The target is a response regulator receiver protein from Pseudomonadota: MMSKQVLYVEDNEDNVYMLSRRLKRKGWEVDVAFTGEDGVKMASDKAYDLILMDLSLPGIDGWQATQILRDKGVATPIIALSAHAMQEHIDQAISAGANDFDSKPVDFTRLLEKMSKLGE

The starting binder is a nanobody, numbered sequentially along its chain: DVQLVESGGGLVQPGGSLRLSCAASGFTLSDYTMGWFRQAPGKEREFIGSIIWSDGLTFYAVSEKGRFTISRDNSKNTLYLQMNSLRPEDTAVYYCAARPFTGRGDYKYWGQGTLVTVSS

The predicted pose of the binder on its target:
């Protein structure tokens, strides 16, 4: 109950390794889902403090996964992540129910600030 | 030995319906996500949708327009694809596949495929 738990939904193994290691050093417990489907199930079955949702996922994408979670009543804060921050994609992510958006490659300091604010 | 066997393909007229089955053996399916795919001649294999076996939660490709329904019968270890309002463009070999839940997202086990031909 004292540790902060984040679900990181990302299909790229290198991105998972790099970001998870840095988050763990900052005291986060990190669970990983490599698909949107797995992310939806994990976030439905366990109460996380925060979700990092990559938008480009195999199978269902991150916009779909975010919308499904909100349709299921999951209120967990979601930060959407995307390699290309076109305003349309940002708007779609917020419309699907994301609480914030950040770009890739990840600026760790900026992301951690957003995570700390939303995961309070 | 693990095995997936599709059945139920055949010739059907446009507007018709068909139910495909995928019998699984040698699996503890509660640890798996199952998927349906298809491949038309000369085209890439196309994701149709998936189901997380343990709770029956289903997902469909963004392009899917509600004509197909995925279901399962846990007691028979059998996955289904109900296809309605079939069109000539649905002609393809249909495959079921399995991947570990929370694995890398790649489907590891594949059936042999069953041919669906939609022709007047």
């Amino acid at each position: 109950m004292m540790s902060k738990q984040v679900l990181y939904v990302e299909d790229n193994e290198d991105n998972v390794y790099m970001l998870s290691r840095r988050l763990k050093r900052k005291g986060w417990e990190v669970d990983v889902a490599f698909t949107g489907e797995d992310g939806v199930k994990m976030a439905s079955d366990k109460a996380y403090d925060l979700i990092l949702m990559d938008l480009s996922l195999p199978g269902i994408d991150g916009w779909q996964a975010t919308q499904i979670l909100r349709d299921k009543g999951v209120a967990t804060p979601i930060i959407a992540l995307s390699a290309h921050a076109m305003q349309e994609h940002i708007d779609q992510a917020i419309s699907a129910g994301a609480n914030d958006f950040d770009s890739k490659p990840v600026d760790f300091t900026r992301l951690l600030e957003k995570m700390s604010k939303l995961g309070e | 030995d693990v095995q997936l066997v599709e059945s139920g393909g055949g010739l059907v007229q446009p507007g018709g319906s068909l139910r495909l089955s995928c019998a699984a053996s040698g699996f503890t399916l509660s640890d798996y996500t199952m998927g349906w795919f298809r491949q038309a001649p000369g085209k890439e294999r196309e994701f149709i949708g998936s189901i997380i076996w343990s709770d029956g939660l289903t997902f469909y490709a963004v392009s899917e327009k509600g004509r197909f329904t995925i279901s399962r019968d846990n007691s028979k270890n059998t996955l289904y694809l109900q296809m309605n309002s079939l069109r000539p463009e649905d002609t393809a070999v249909y495959y079921c596949a399995a991947r570990p839940f929370t694995g890398r997202g790649d489907y590891k086990y594949w059936g042999q495929g069953t041919l669906v031909t939609v022709s007047s």

The site combines a helical stretch of the target, carrying acidic E37 and D38, nonpolar V40 and basic K41, with neighboring loops and helices. The nanobody meets it mainly through CDR2 and CDR3, while framework residues F47 and V62 rest on target G59 and Q64. All structures and binding changes here are computed, not measured in the lab.

We begin with F59K in CDR2, where the phenylalanine lies against target E37, V40, I60 and I68. Predicted affinity turns out far lower than for the starting design. No reliable pose emerges, probably because lysine brings a charge to a largely nonpolar patch.

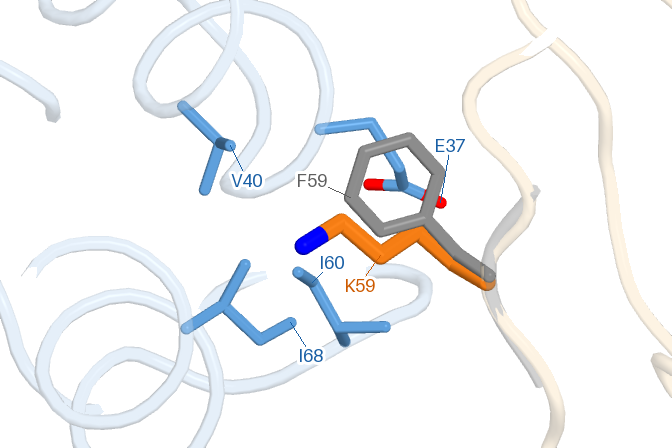
F59K laid onto the earlier pose, with the old side chain in gray, the new one in orange, and target E37, V40, I60 and I68 in blue. The close-ups each come from a single predicted structure, whose polar contacts are dashed; a bond that most other predictions lack is treated as absent in the text.

R99N changes a CDR3 arginine that touches and hydrogen-bonds to target T35 and forms a salt bridge with D38. Set against the start, its computed affinity comes out far behind. The binder cannot be placed with confidence, and a short, neutral asparagine would be unable to keep the salt bridge.

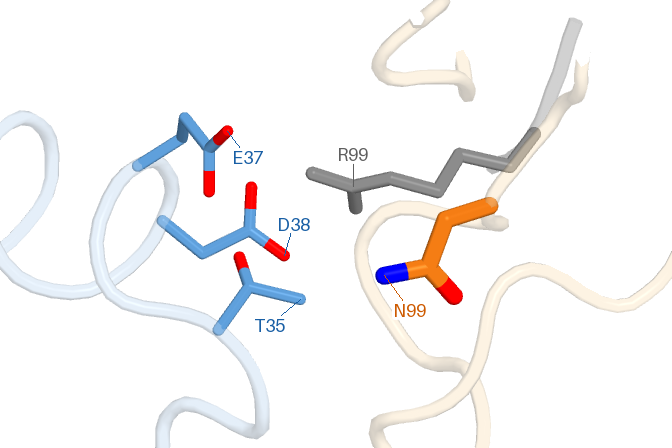
R99N beside target T35, E37 and D38.

F59W enlarges the ring that sits on target E37, V40, I60 and I68. Modelled binding trails the start by a wide margin. There is no dependable structure to inspect, but tryptophan may be too bulky for the space.

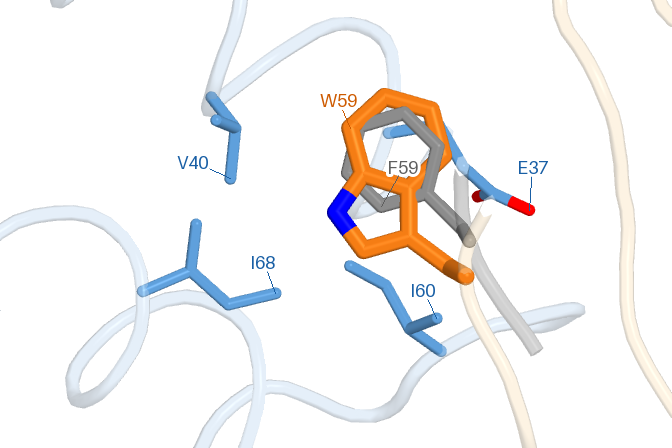
F59W among target E37, V40, I60 and I68.

T102G removes the side chain of a CDR3 threonine that only grazes target D38. This mutant is predicted to bind more tightly, and it becomes the best design so far. The backbone of G102 now hydrogen-bonds to target D38, perhaps because glycine lets the loop bend in a way that threonine resists.

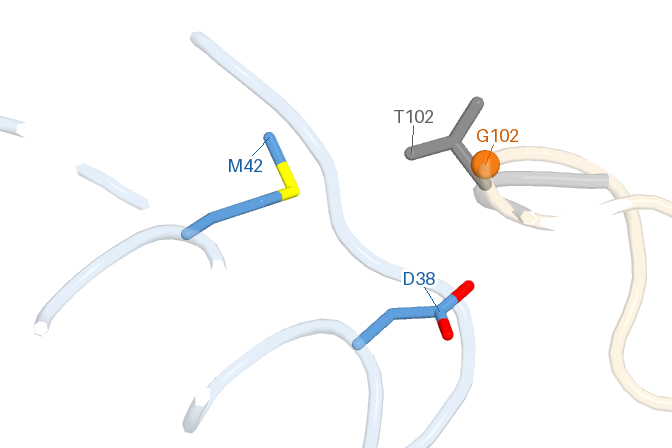
T102G near target D38 and M42.

With T102G carried forward, R99K replaces an arginine that now pairs with both E37 and D38 on the target, besides touching and hydrogen-bonding to T35. The modelled complex is much weaker. Lysine keeps the T35 packing and the D38 salt bridge, but loses the hydrogen bond and the link to E37. Its single amino group seems a poor substitute for arginine's broad, forked tip.

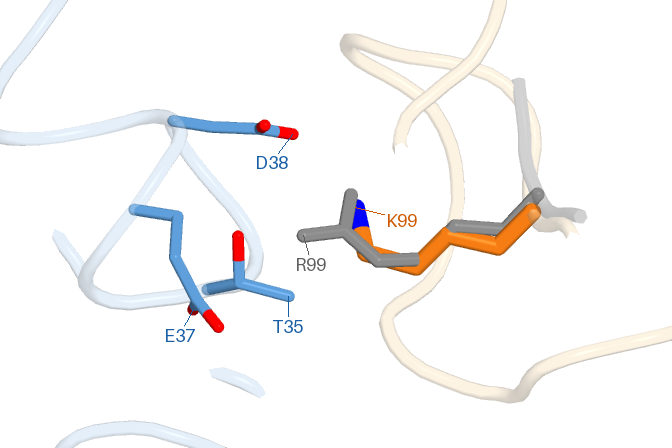
R99K with target T35, E37 and D38.

R99F puts an aromatic ring in place of that same arginine, the partner of target T35, E37 and D38. It is expected to leave the nanobody far less able to bind. No trustworthy pose results, which fits a position that needs charge and hydrogen-bond donors facing the target's acids.

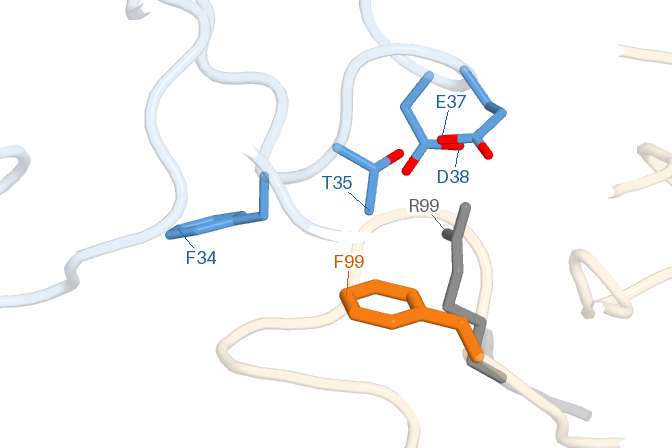
R99F alongside target F34, T35, E37 and D38.

G105N adds a polar side chain to a CDR3 glycine that lightly brushes target F34 and T35. Computed affinity turns out much lower. The asparagine finds no lasting partner on the target, so it may disturb the loop while offering nothing in return.

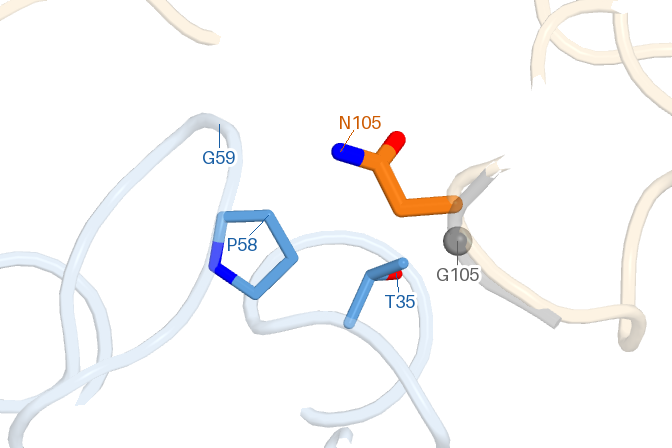
G105N near target T35, P58 and G59.

F59M trades the ring lying on target E37, V40, I60 and I68 for a flexible nonpolar chain. Against the best design so far, its predicted affinity falls far behind. Methionine touches the same residues, so the contacts alone do not explain the loss. A flat, rigid ring may simply fit more closely.

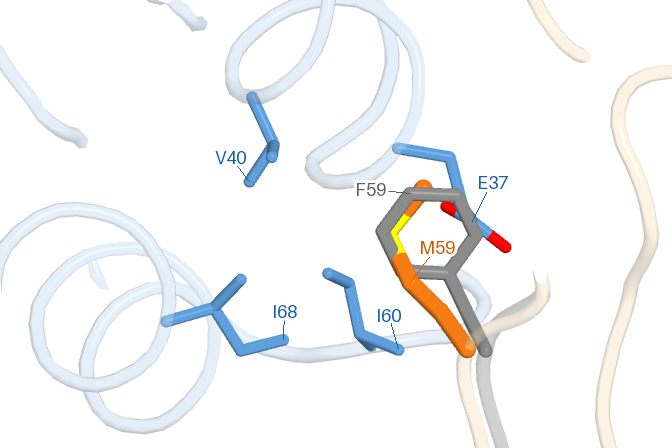
F59M with target E37, V40, I60 and I68.

G102I puts a branched side chain on the glycine whose backbone bonds to target D38. Modelled binding trails that of the best design so far. The hydrogen bond survives, and isoleucine adds packing against target D38 and M42. Those gains may be outweighed by strain in a loop shape that prefers glycine.

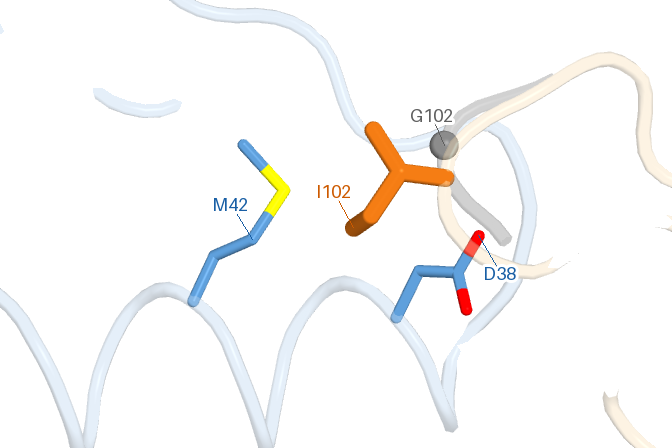
G102I beside target D38 and M42.

G105P swaps the flexible glycine that skims target F34 and T35 for proline. The mutant is predicted to bind far more tightly, making T102G/G105P the best design so far. Proline settles against target P58, although the binder's R99 lets go of target T35 and its R104 leaves target F34. The likely benefit is a compact nonpolar contact, together with a stiffer loop that gives up less freedom on binding.

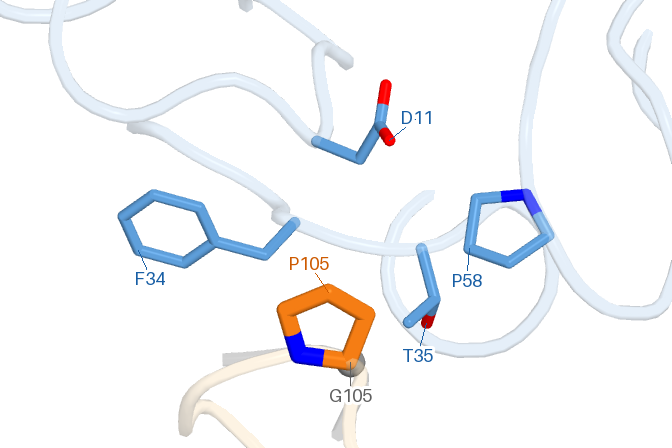
G105P among target D11, F34, T35 and P58.

On this new background, G102S gives a small polar side chain to the glycine bonded to target D38. The computed complex is weaker. Serine retains the backbone bond, and the binder's R99 regains contact with target T35, so the contacts offer no clear cause. As with threonine and isoleucine, having a side chain at all may be the drawback.

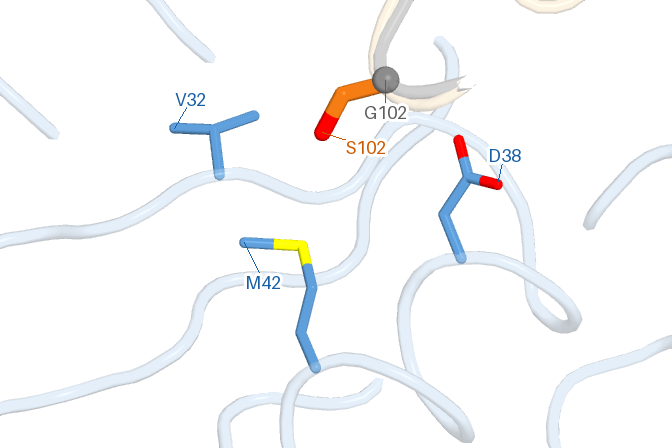
G102S near target V32, D38 and M42.

I52N alters a CDR2 isoleucine that leans on target E37 and K41. It is expected to leave the nanobody much less able to bind. The pose becomes uncertain. Glutamate and lysine have nonpolar stems beneath their charged tips, and these probably suit a hydrocarbon neighbor better than an amide.

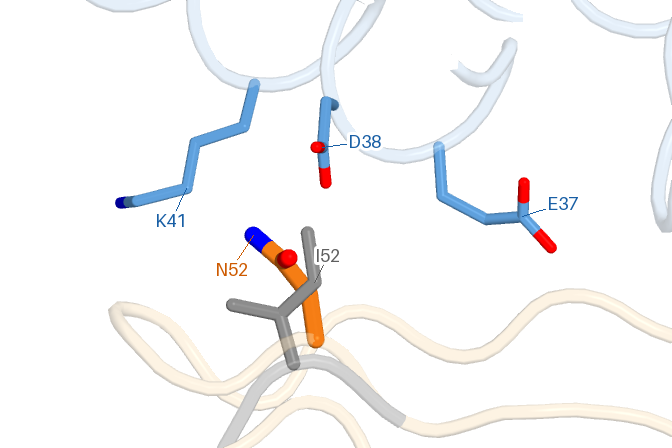
I52N laid onto the earlier pose, with target E37, D38 and K41.

P105R replaces the proline resting on target P58 with a long, positive side chain. Predicted affinity turns out far lower. Arginine still touches P58 and even adds packing and a salt bridge with target D11. That suggests proline's compact shape or backbone restraint is worth more here than an extra charge pair.

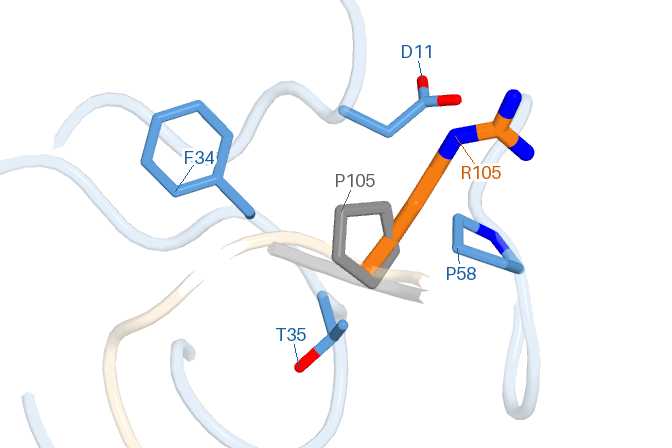
P105R with target D11, F34, T35 and P58.

S50G removes the CDR2 hydroxyl that hydrogen-bonds to target E37. Its computed affinity comes out far behind the best design so far. Glycine makes no stable contact, and the binder's F59 slips off target V40 and I68. Binder L57 picks up V40 and binder R99 bonds to target T35 and E37, apparently without making up the difference. The serine may help hold the surrounding interface in place.

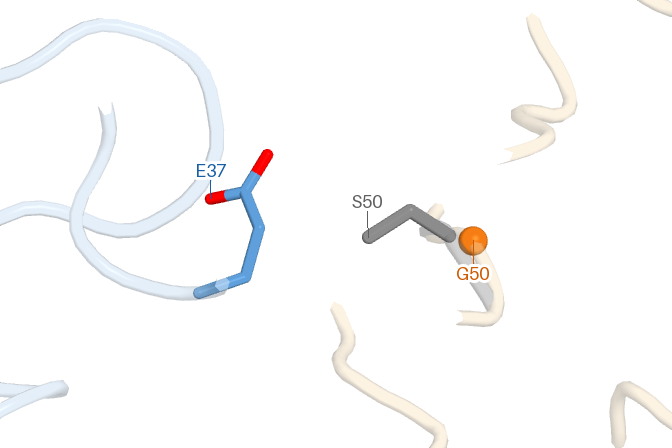
S50G beside target E37.

F59Y adds a hydroxyl to the ring that meets target E37, V40, I60 and I68. Modelled binding falls far short of the best design so far. Tyrosine keeps the same neighbors, leaving the cause unclear, though its hydroxyl may be crowded or costly to pull out of water.

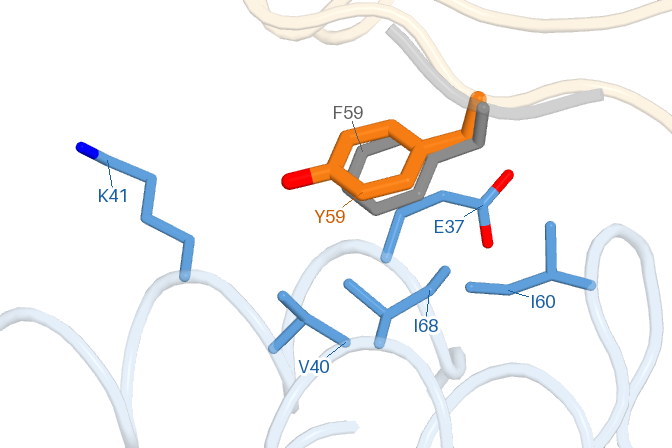
F59Y among target E37, V40, K41, I60 and I68.

G103P places proline at another CDR3 glycine, this one in faint contact with target F34 and D38. The mutant is predicted to bind much more loosely. Proline gains packing with target F34, and binder R99 recovers its hold on target T35. However, the binder's F101, G102 and R104 lose their packing with target K41, hydrogen bond to D38 and salt bridge with E13, respectively. Stiffening this position seems to force the loop into a less suitable shape.

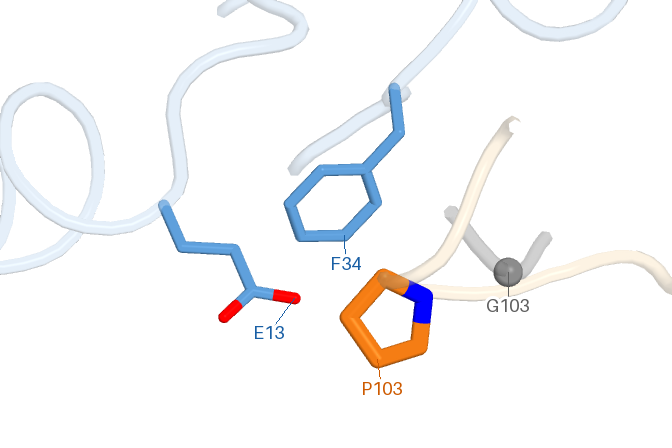
G103P with target E13 and F34, the old binder laid onto the new pose.

I52L moves the branch point of the side chain lying on target E37 and K41. The modelled complex is about as tight as before, and isoleucine stays in the design. Leucine touches only K41, which suggests that nonpolar bulk against that lysine matters more than exact shape.

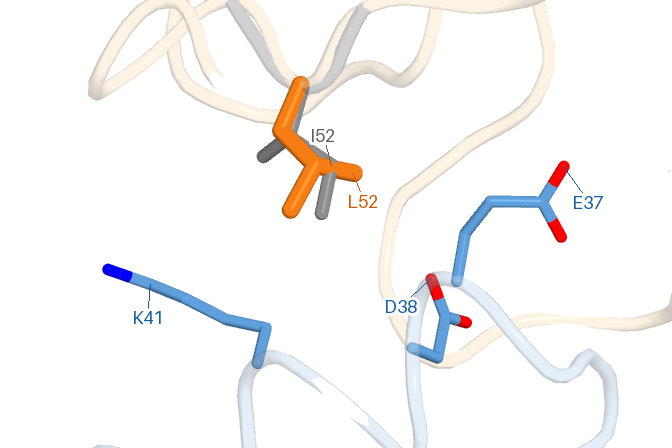
I52L near target E37, D38 and K41.

F59H brings a smaller, more polar ring to phenylalanine's place on target E37, V40, I60 and I68. It is expected to leave the nanobody far less able to bind. No convincing pose is found, and histidine probably covers this greasy patch poorly.

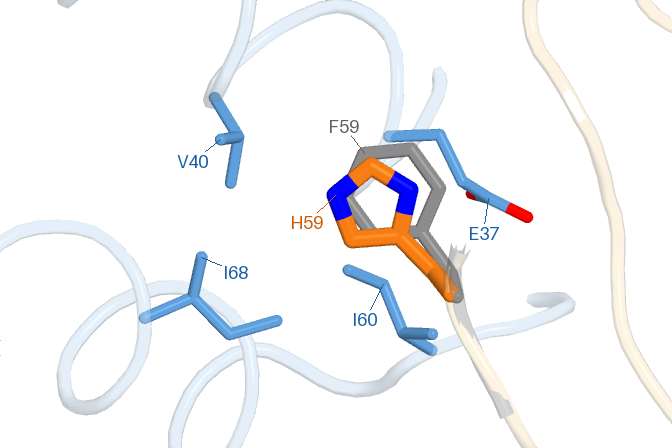
F59H alongside target E37, V40, I60 and I68.

D55T neutralizes the CDR2 aspartate that forms a salt bridge with target K41. Predicted affinity turns out much lower. Threonine still touches the lysine, and binder R99 regains its packing and hydrogen bond with target T35, but neither appears to replace the lost charge pair.

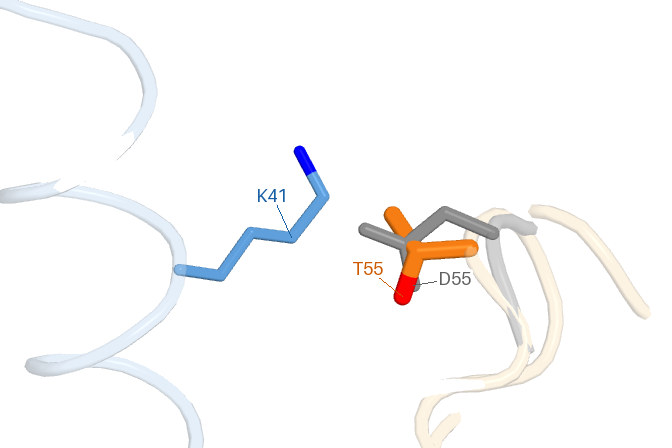
D55T beside target K41.

The best design overall is T102G/G105P, predicted to bind far better than the start and modelled with a confident interface: DVQLVESGGGLVQPGGSLRLSCAASGFTLSDYTMGWFRQAPGKEREFIGSIIWSDGLTFYAVSEKGRFTISRDNSKNTLYLQMNSLRPEDTAVYYCAARPFGGRPDYKYWGQGTLVTVSS

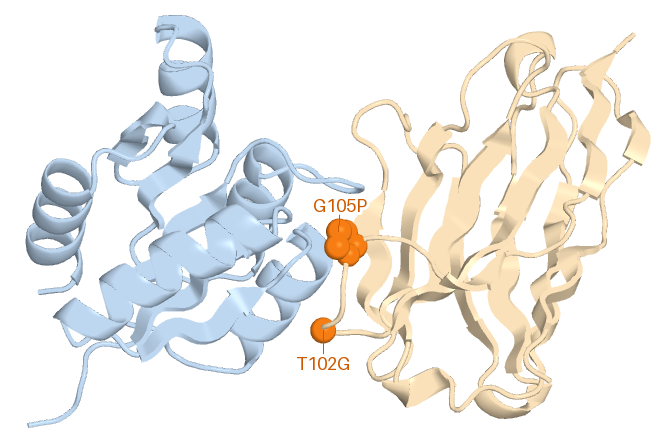
The final complex, with the target in pale blue, the binder in pale orange and the side chains that differ from the start as orange spheres.

So what does this target want from a binder? In CDR2, the predictions favor phenylalanine at 59 over the target's V40, I60 and I68 patch, where every replacement tried fares far worse, even tyrosine and methionine. Around it, they favor serine at 50 to hydrogen-bond with target E37, and two complementary partners for target K41: isoleucine or leucine at 52 for packing, and aspartate at 55 for its charge.

In CDR3, they favor arginine at 99 facing target D38, glycine at 102 with its backbone bonded to the same acid, glycine over proline at 103, and proline at 105 against target P58. Binder F101 covers target D38 and K41, binder R104 pairs with target E13, and framework F47, Y60 and V62 meet target G59 and Q64, though none of these binder positions is tested by substitution.

The predictions argue against putting polar groups at the packing positions 52 and 59, or removing the polar partners at 50, 55 and 99. They also caution against adding side chains at 102 or long ones at 105 just to gain contacts. This target appears to reward a CDR3 that is flexible at 102 and 103 and firm at 105.